Designing a minibinder for Leptospirillum 5-formyltetrahydrofolate cyclo-ligase

The starting design is a helical minibinder of 73 residues that rests its first and third helices on a largely loop-built surface of the target, 5-formyltetrahydrofolate cyclo-ligase from Leptospirillum.

Target sequence: MSPEDFLLTRESLLVREKQEMRRGLVARRDALPKEERKRHSLTAGNHALSLIRKVRLEREGSFALVIFLSFGSEIDTRPVISGLFAENSPDLLLLLPSLRRSKEIVLRPWRKDDPLTPGPFGILEPETRESVSPGEVDLFILPGVGFDRAGHRLGYGRGYYDRLLSRSGVGGLRAGLAFSEQVVPEIPSGPGDIPVQYLVTEKGWVACG

Starting design: MSGEDLFNLLPKSKQKVMEAKMDIYDEGGEDIGEDEFIALLRERFADDPIALALGIAQLRAYNRAERRRRRRR

Here is the predicted structure of the unmutated complex.
Amino acid sequence: MSPEDFLLTRESLLVREKQEMRRGLVARRDALPKEERKRHSLTAGNHALSLIRKVRLEREGSFALVIFLSFGSEIDTRPVISGLFAENSPDLLLLLPSLRRSKEIVLRPWRKDDPLTPGPFGILEPETRESVSPGEVDLFILPGVGFDRAGHRLGYGRGYYDRLLSRSGVGGLRAGLAFSEQVVPEIPSGPGDIPVQYLVTEKGWVACG
Amino acid sequence: MSGEDLFNLLPKSKQKVMEAKMDIYDEGGEDIGEDEFIALLRERFADDPIALALGIAQLRAYNRAERRRRRRR
Repeated sequence: MSPEDFLLTRESLLVREKQEMRRGLVARRDALPKEERKRHSLTAGNHALSLIRKVRLEREGSFALVIFLSFGSEIDTRPVISGLFAENSPDLLLLLPSLRRSKEIVLRPWRKDDPLTPGPFGILEPETRESVSPGEVDLFILPGVGFDRAGHRLGYGRGYYDRLLSRSGVGGLRAGLAFSEQVVPEIPSGPGDIPVQYLVTEKGWVACG
Repeated sequence: MSGEDLFNLLPKSKQKVMEAKMDIYDEGGEDIGEDEFIALLRERFADDPIALALGIAQLRAYNRAERRRRRRR
């Protein structure tokens, strides 16, 4: 067996391991009682707001924050978003991802009461044509199927965020937001996987590492 | 069927439709036409009329929003 054949076999086993883990973690998340998901989303939202405040205090001037609109059984980001709108800070720019058919993410500003429309996959996004360069982002709040305490993230397997985060000039901090049920001892990772520095759950936020 | 029952079914249908759309774009390309896309949705959701209706409605709303974005300066 050549070294190249060995590496290719190893890569396909990694892909299979990730897919099996995704299925298991999605099923576990889907099985959480609805009332528990609602309660934990509220608690995690308060912890996310605390982390955002911490990171903003370390920075001067305007602050560009990317967050996601929750889909399926994901932890609900509406509590975090409601808290940010209630604060109504003129220095905070809230950005939502617009997932394109090309598998690229375009970041669009979203202000309170701005209209939303379905994107190509049905996830709501701002109607505006405005976009903001990923290089301008101070903090990304990222979804995921699973996380570990070293900061590895298991996404949905389509590479949207990893492509965005790997672009030249993208240096914002990254925080995962998930239920504690989605935190596992180890996420398999490879060269294209971009880790997070923080992890936020209903139990609080921690620095990864 | 009450409105509450429909609300309980929508999250599962949204997940299925999202995954179907991603698969259809992966296989048919970014430039797949609306009619062909709908035909593929009908095949995939032959036994799921809620998912089918949702998928078609979302696709048309998206294409309409994209046409608006392209026309305005």

All structures here are computed, as is every verdict on binding; nothing is measured.

On binder helix 1, M18 lies against target F71 and I123, while K21, M22 and Y25 gather around target F121. Binder D23 and D26 form salt bridges with target R158, and D26 also reaches target K103. On helix 3, binder A61, Y62 and A65 cover the target stretch from T117 to P120, and the arginine-rich end approaches target E127 and R129. Each round is compared with the parent sequence, the best design up to that point.

Round 1 makes the change N8R, in helix 1. There is reason to expect that it leaves binding neither stronger nor weaker. The asparagine only grazes target K34, and the arginine finds no lasting partner, so little is traded. The parent stays.

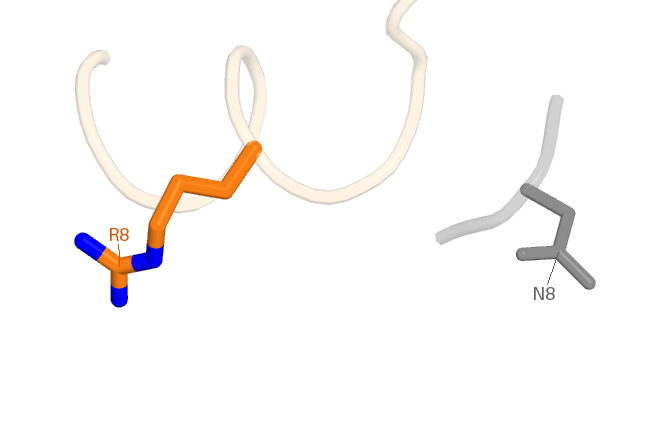
N8R, with the old binder laid onto the new pose and no target residue near enough to draw; close-ups show the old side chain in gray, the new in orange and target residues in blue. Dashes in these pictures mark polar contacts in a single prediction; the text counts only contacts that most of the models share.

Round 2 tries Y62R, in helix 3, and the modelled binder appears to bind far less tightly. The tyrosine lies over target G119 and P120 and hydrogen-bonds to target R101. The variant cannot be placed with confidence, so its contacts are unknown. Plausibly, a flat ring suits this surface better than a flexible positive chain beside a target arginine. Y62 is retained.

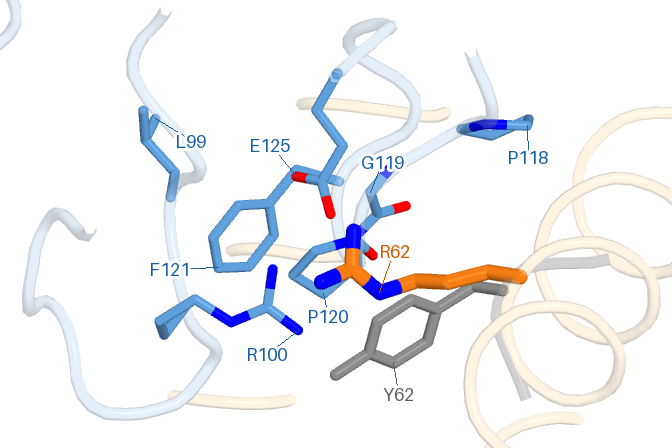
Y62R, laid onto the earlier design's pose, near target R100, P118, G119, P120 and F121.

Round 3 combines F7D/P11N/R69K, and the predicted outcome against the parent is a gain. In helix 1, F7 and P11 have no stable contacts, whereas D7 forms a salt bridge with target K34 and N11 meets target G72 and S73. In helix 3, R69 has a salt bridge to target E125 and hydrogen bonds to the target backbone, but sits near the like charges of target R100 and R108. K69 gives up all of this and rests on target T117. No single change can take the credit, and all three enter the parent sequence.

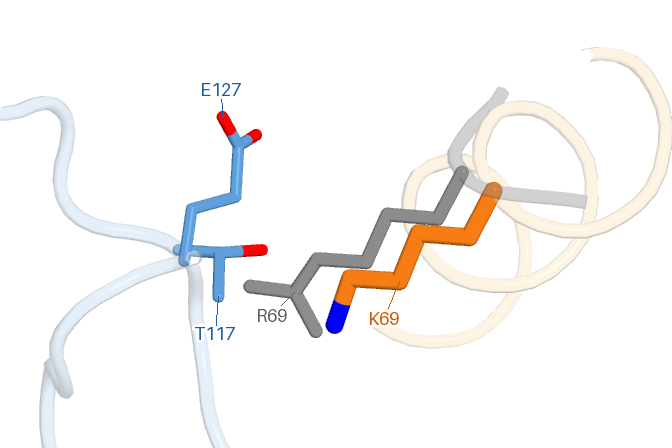
R69K, with the old binder laid onto the new pose, beside target T117 and E127.

Round 4 pairs M22F/Q58I, which is predicted to be detrimental to binding. In helix 1, F22 keeps the methionine's contacts with target F121 and R158 and adds Y160. In helix 3, I58 skims target F121 and G122, as the glutamine does. These contacts do not explain the loss, and neither change is kept.

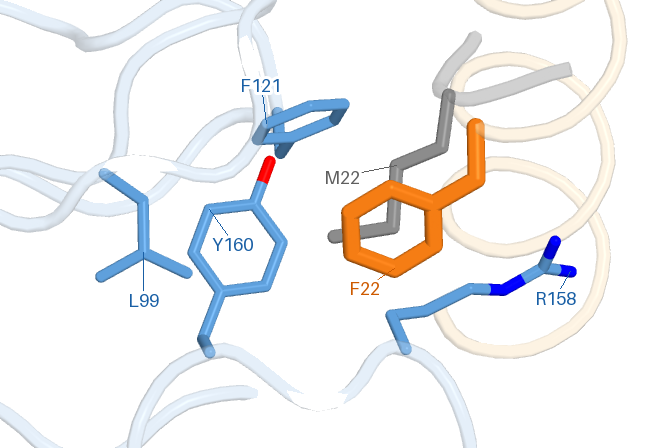
M22F among target L99, F121, R158 and Y160.

Round 5 introduces K14Y in helix 1, and the binder is expected to bind more tightly. Both side chains touch target F71 and G72. Since the partners are the same, the gain may come from a rigid, uncharged ring covering them better than a lysine can. Y14 joins the parent.

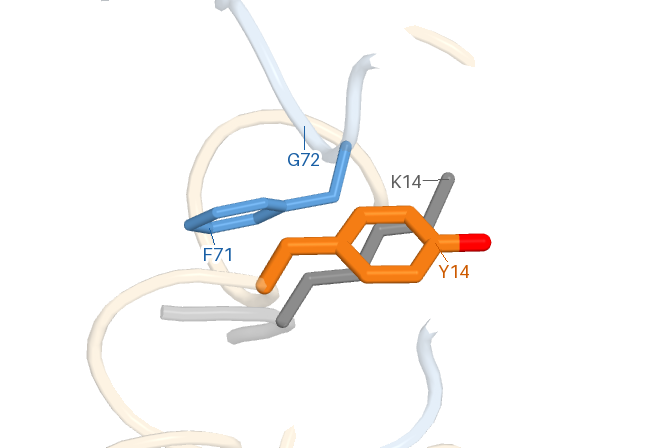
K14Y beside target F71 and G72.

Round 6 tests K69L, which, per the model, probably enhances recognition of the target. The lysine touches target T117, while the leucine settles against target E127, T128 and R129. Binder A61 and A65 also gain contact with target P118 and T117, respectively. A compact nonpolar side chain presumably fits the carbon-rich parts of this loop without bringing positive charge near R129. L69 is carried forward.

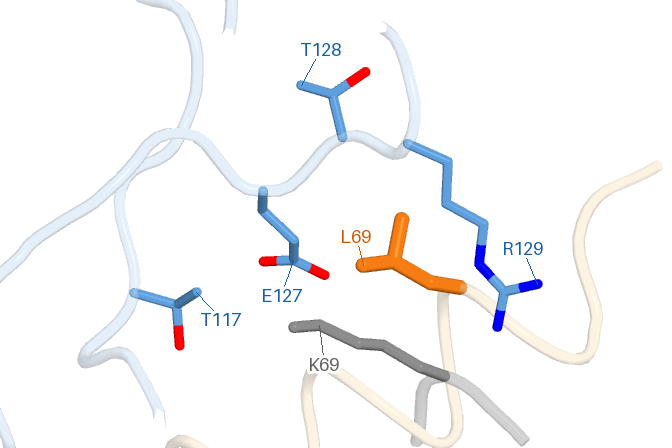
K69L with target T117, E127, T128 and R129.

Round 7 brings D7K/G29A, and there is reason to expect binding of about the same strength. D7 rests against target K34, and K7 puts a like charge beside it. In the binder loop after helix 1, G29 scarcely reaches target R101, whereas A29 hydrogen-bonds to it through the backbone. The effects may cancel, or both may be small. The parent is unchanged.

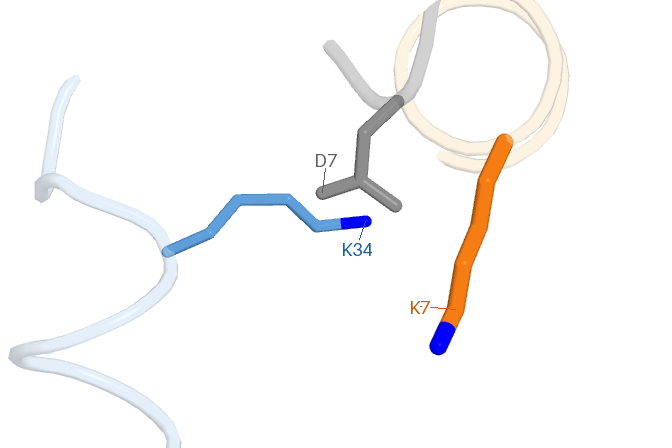
D7K, with the old binder laid onto the new pose, next to target K34.

Round 8 makes D7L/K21F/R72L, and in the prediction the binder appears to bind less tightly. In helix 1, L7 still touches target K34, and F21 still touches target F121. In helix 3, L72 loses the arginine's salt bridge to target E127, and binder A61, Y62 and A65 lose contacts with target T117 or P118. The cost cannot be assigned to any one change, and the set is dropped.

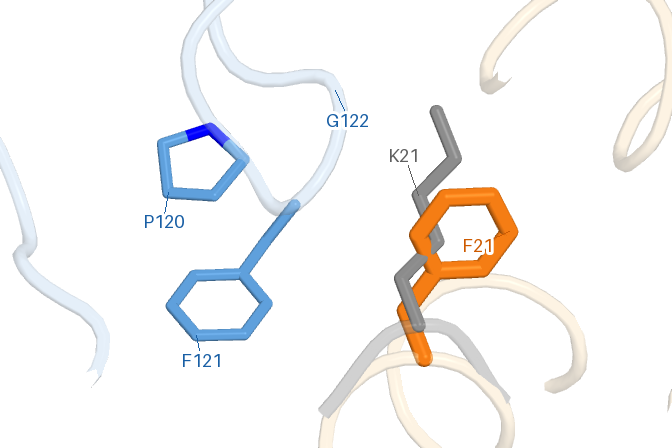
K21F near target P120, F121 and G122.

Round 9 combines M22A/L69R, and the computed outcome relative to the parent is a loss. A22 still touches target F121 and R158, though with much less side chain. R69 trades the leucine's fit along target E127 to R129 for a hydrogen bond to the backbone of E127. Binder K21 and Y25 gain hydrogen bonds to the backbone of target P120, but helix 3 loses contact with target T117 and P118. Neither change is adopted.

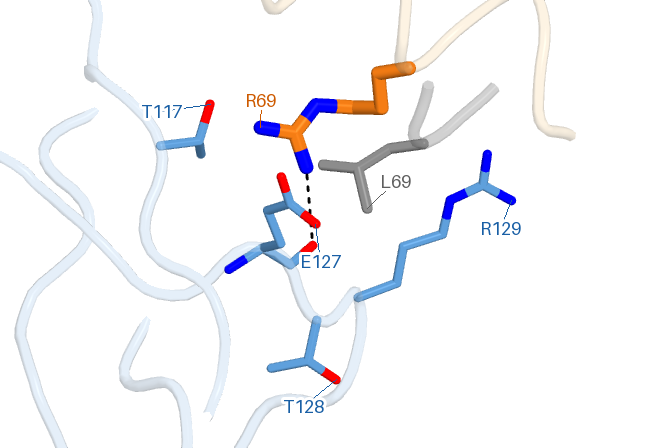
L69R with target T117, E127, T128 and R129.

Round 10 takes M22A alone, and the model finds it detrimental to binding. Here the alanine keeps target R158 but no longer reaches F121. The same hydrogen bonds to target P120 appear, and the same helix 3 contacts go. This suggests that the methionine's bulk helps seat the whole binder, and that M22A could account for round 9 without L69R. M22 stays.

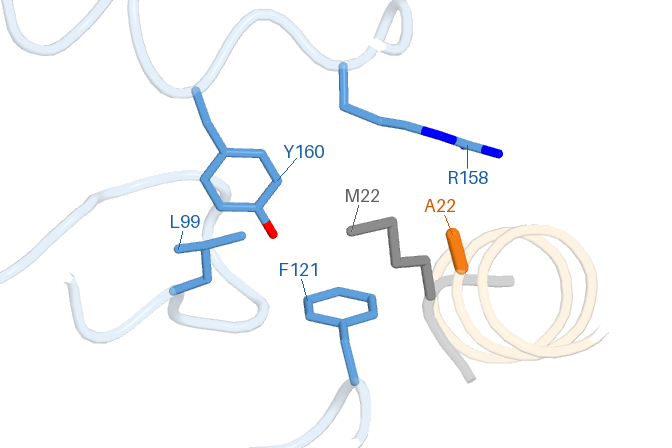
M22A among target L99, F121, R158 and Y160.

Round 11 reverses a charge in helix 3 with E66R, and the binder is expected to bind less tightly. The glutamate lies at the fringe of target R100 and R129, whereas the arginine comes close to target R101. Repulsion is a likely cause, and neighboring binder A61 and A65 lose contacts too. The parent keeps E66.

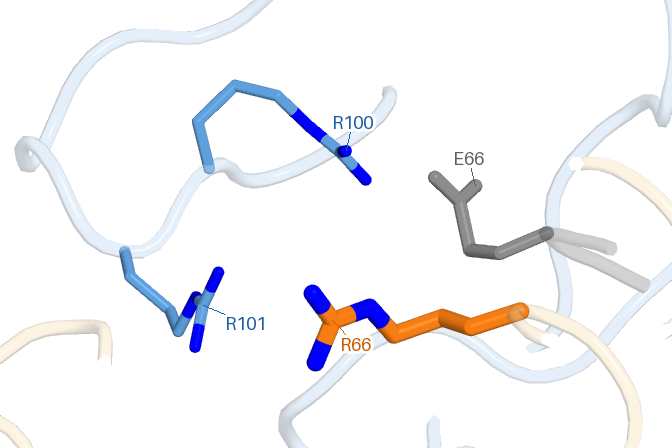
E66R near target R100 and R101.

Round 12 tries Q58P/L69H, which, per the model, probably impairs recognition of the target. Q58 touches target G122, while P58 touches target P118 instead. Of the leucine's partners, H69 keeps only target R129. Proline can distort a helix and histidine is more polar than leucine, so either could be responsible. Both are set aside.

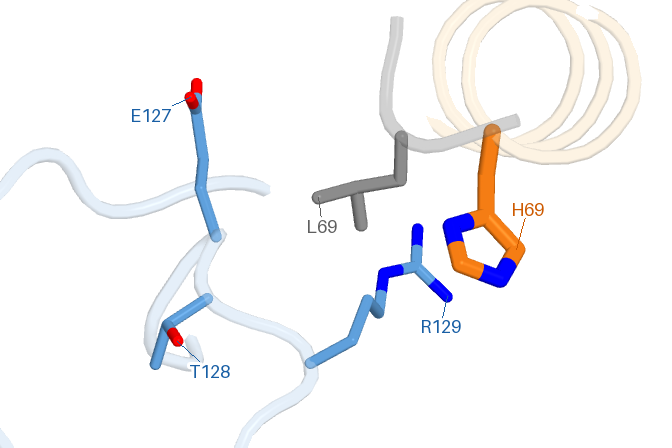
L69H beside target E127, T128 and R129.

Round 13 makes R72H, and there is reason to expect binding that is neither stronger nor weaker. The salt bridge to target E127 disappears, with nothing in its place. That bridge therefore seems to be worth little, and its loss alone is unlikely to explain round 8. The parent stands.

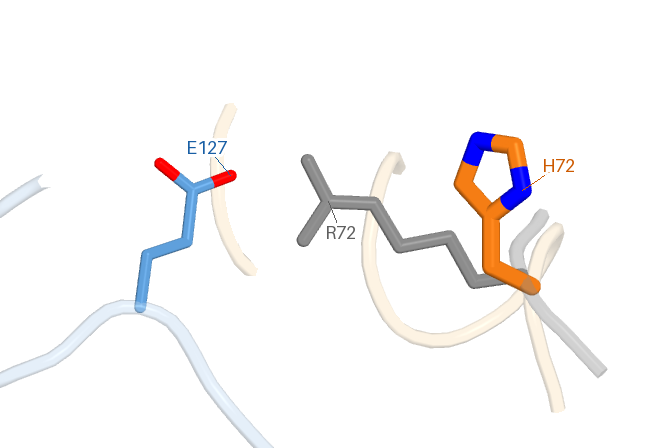
R72H near target E127.

Round 14 alters helix 1 with K12G/Y14W/M22R, and the modelled binder appears to bind far less tightly. G12 loses the lysine's contact with target D30, and glycine tends to weaken helices. W14 spreads over target F71, G72 and G122, where the tyrosine in this parent touches only G72. R22 keeps the methionine's partners, but brings positive charge against target R158, and the salt bridge from binder D26 to target K103 is lost. Repulsion is a reasonable suspect, though it is not isolated. None of these changes is kept.

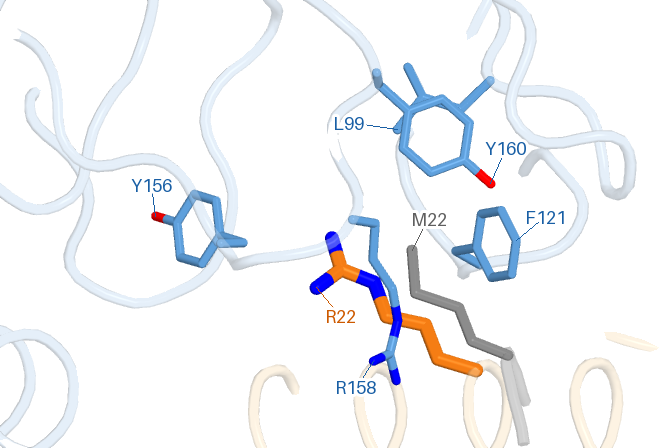
M22R among target L99, F121, Y156, R158 and Y160.

Round 15 tests Q58E, and the predicted outcome against the parent is a loss. The glutamine rests on target G122, while the glutamate only brushes F121 and G122, and binder A61 and Y62 lose target P118. One reading is that a charge with no partner is costly here. The parent retains Q58.

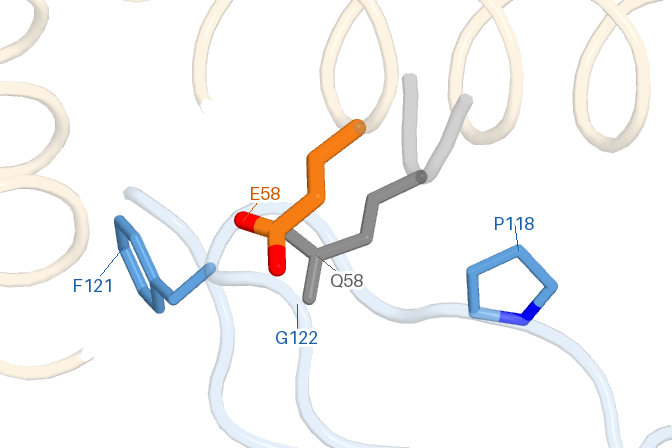
Q58E near target P118, F121 and G122.

Round 16 makes D7E, which is predicted to be neutral for binding. The longer acid keeps the contact with target K34 and forms a salt bridge to it. As at position 72, a salt bridge at the rim seems to count for little, perhaps because water competes for the charges. D7 remains.

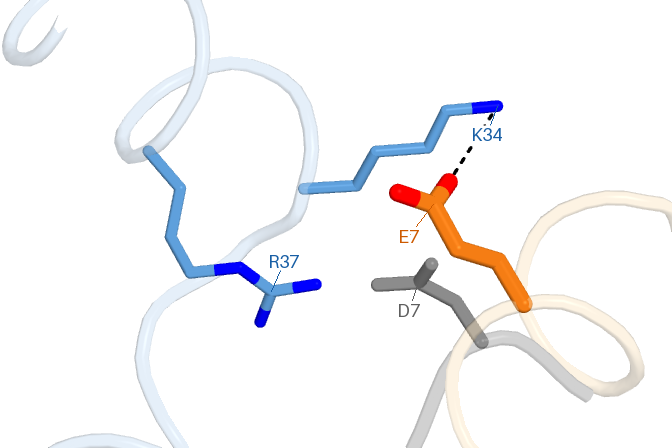
D7E beside target K34 and R37.

Round 17 pairs N8R/M18F, and the binder is expected to bind more tightly. N8 is only loosely near target D30, L32 and R37, whereas R8 hydrogen-bonds to the backbone of target A31. F18 keeps the methionine's contacts with target F71 and I123 and adds F121 and Y156, placing a ring within an aromatic cluster. The neutral result of N8R in round 1 points toward M18F, but that was a different parent and M18F is never tested alone. Both changes are kept.

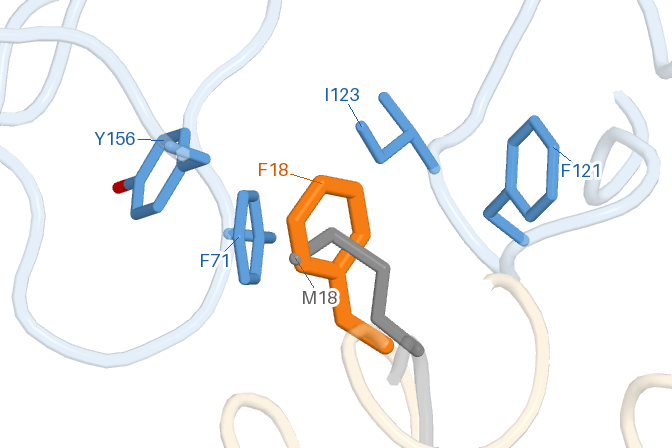
M18F among target F71, F121, I123 and Y156.

This design is the best overall. It carries F7D/N8R/P11N/K14Y/M18F/R69L, has a confidently modelled interface, and is predicted to bind far better than the starting design.

Final design: MSGEDLDRLLNKSYQKVFEAKMDIYDEGGEDIGEDEFIALLRERFADDPIALALGIAQLRAYNRAERRLRRRR

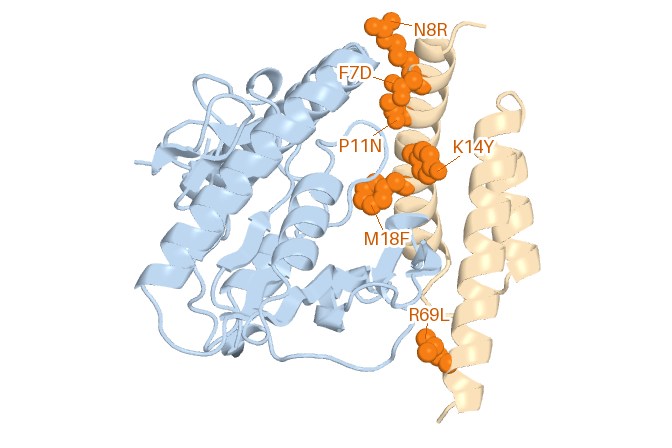
The whole final complex, with the target in pale blue, the binder in pale orange and side chains that differ from the start as orange spheres.

For this target, the predictions favor a nonpolar and aromatic center on binder helix 1: tyrosine at 14 by target G72, phenylalanine at 18 between target F71 and F121, and methionine at 22 against target F121 and R158. Binder Y25, D23 and D26 complete this face, with the acids meeting target R158 and K103, though none of them is varied. On helix 3, the predictions favor glutamine at 58, tyrosine at 62 over target P118 to P120, glutamate at 66 near target R100, and leucine at 69 along target E127 to R129. Binder positions 7 and 72 look more tolerant. The predictions argue against arginine at 62 or 66, near the target's own arginines, against glutamate at 58, and against shrinking the side chain at 22.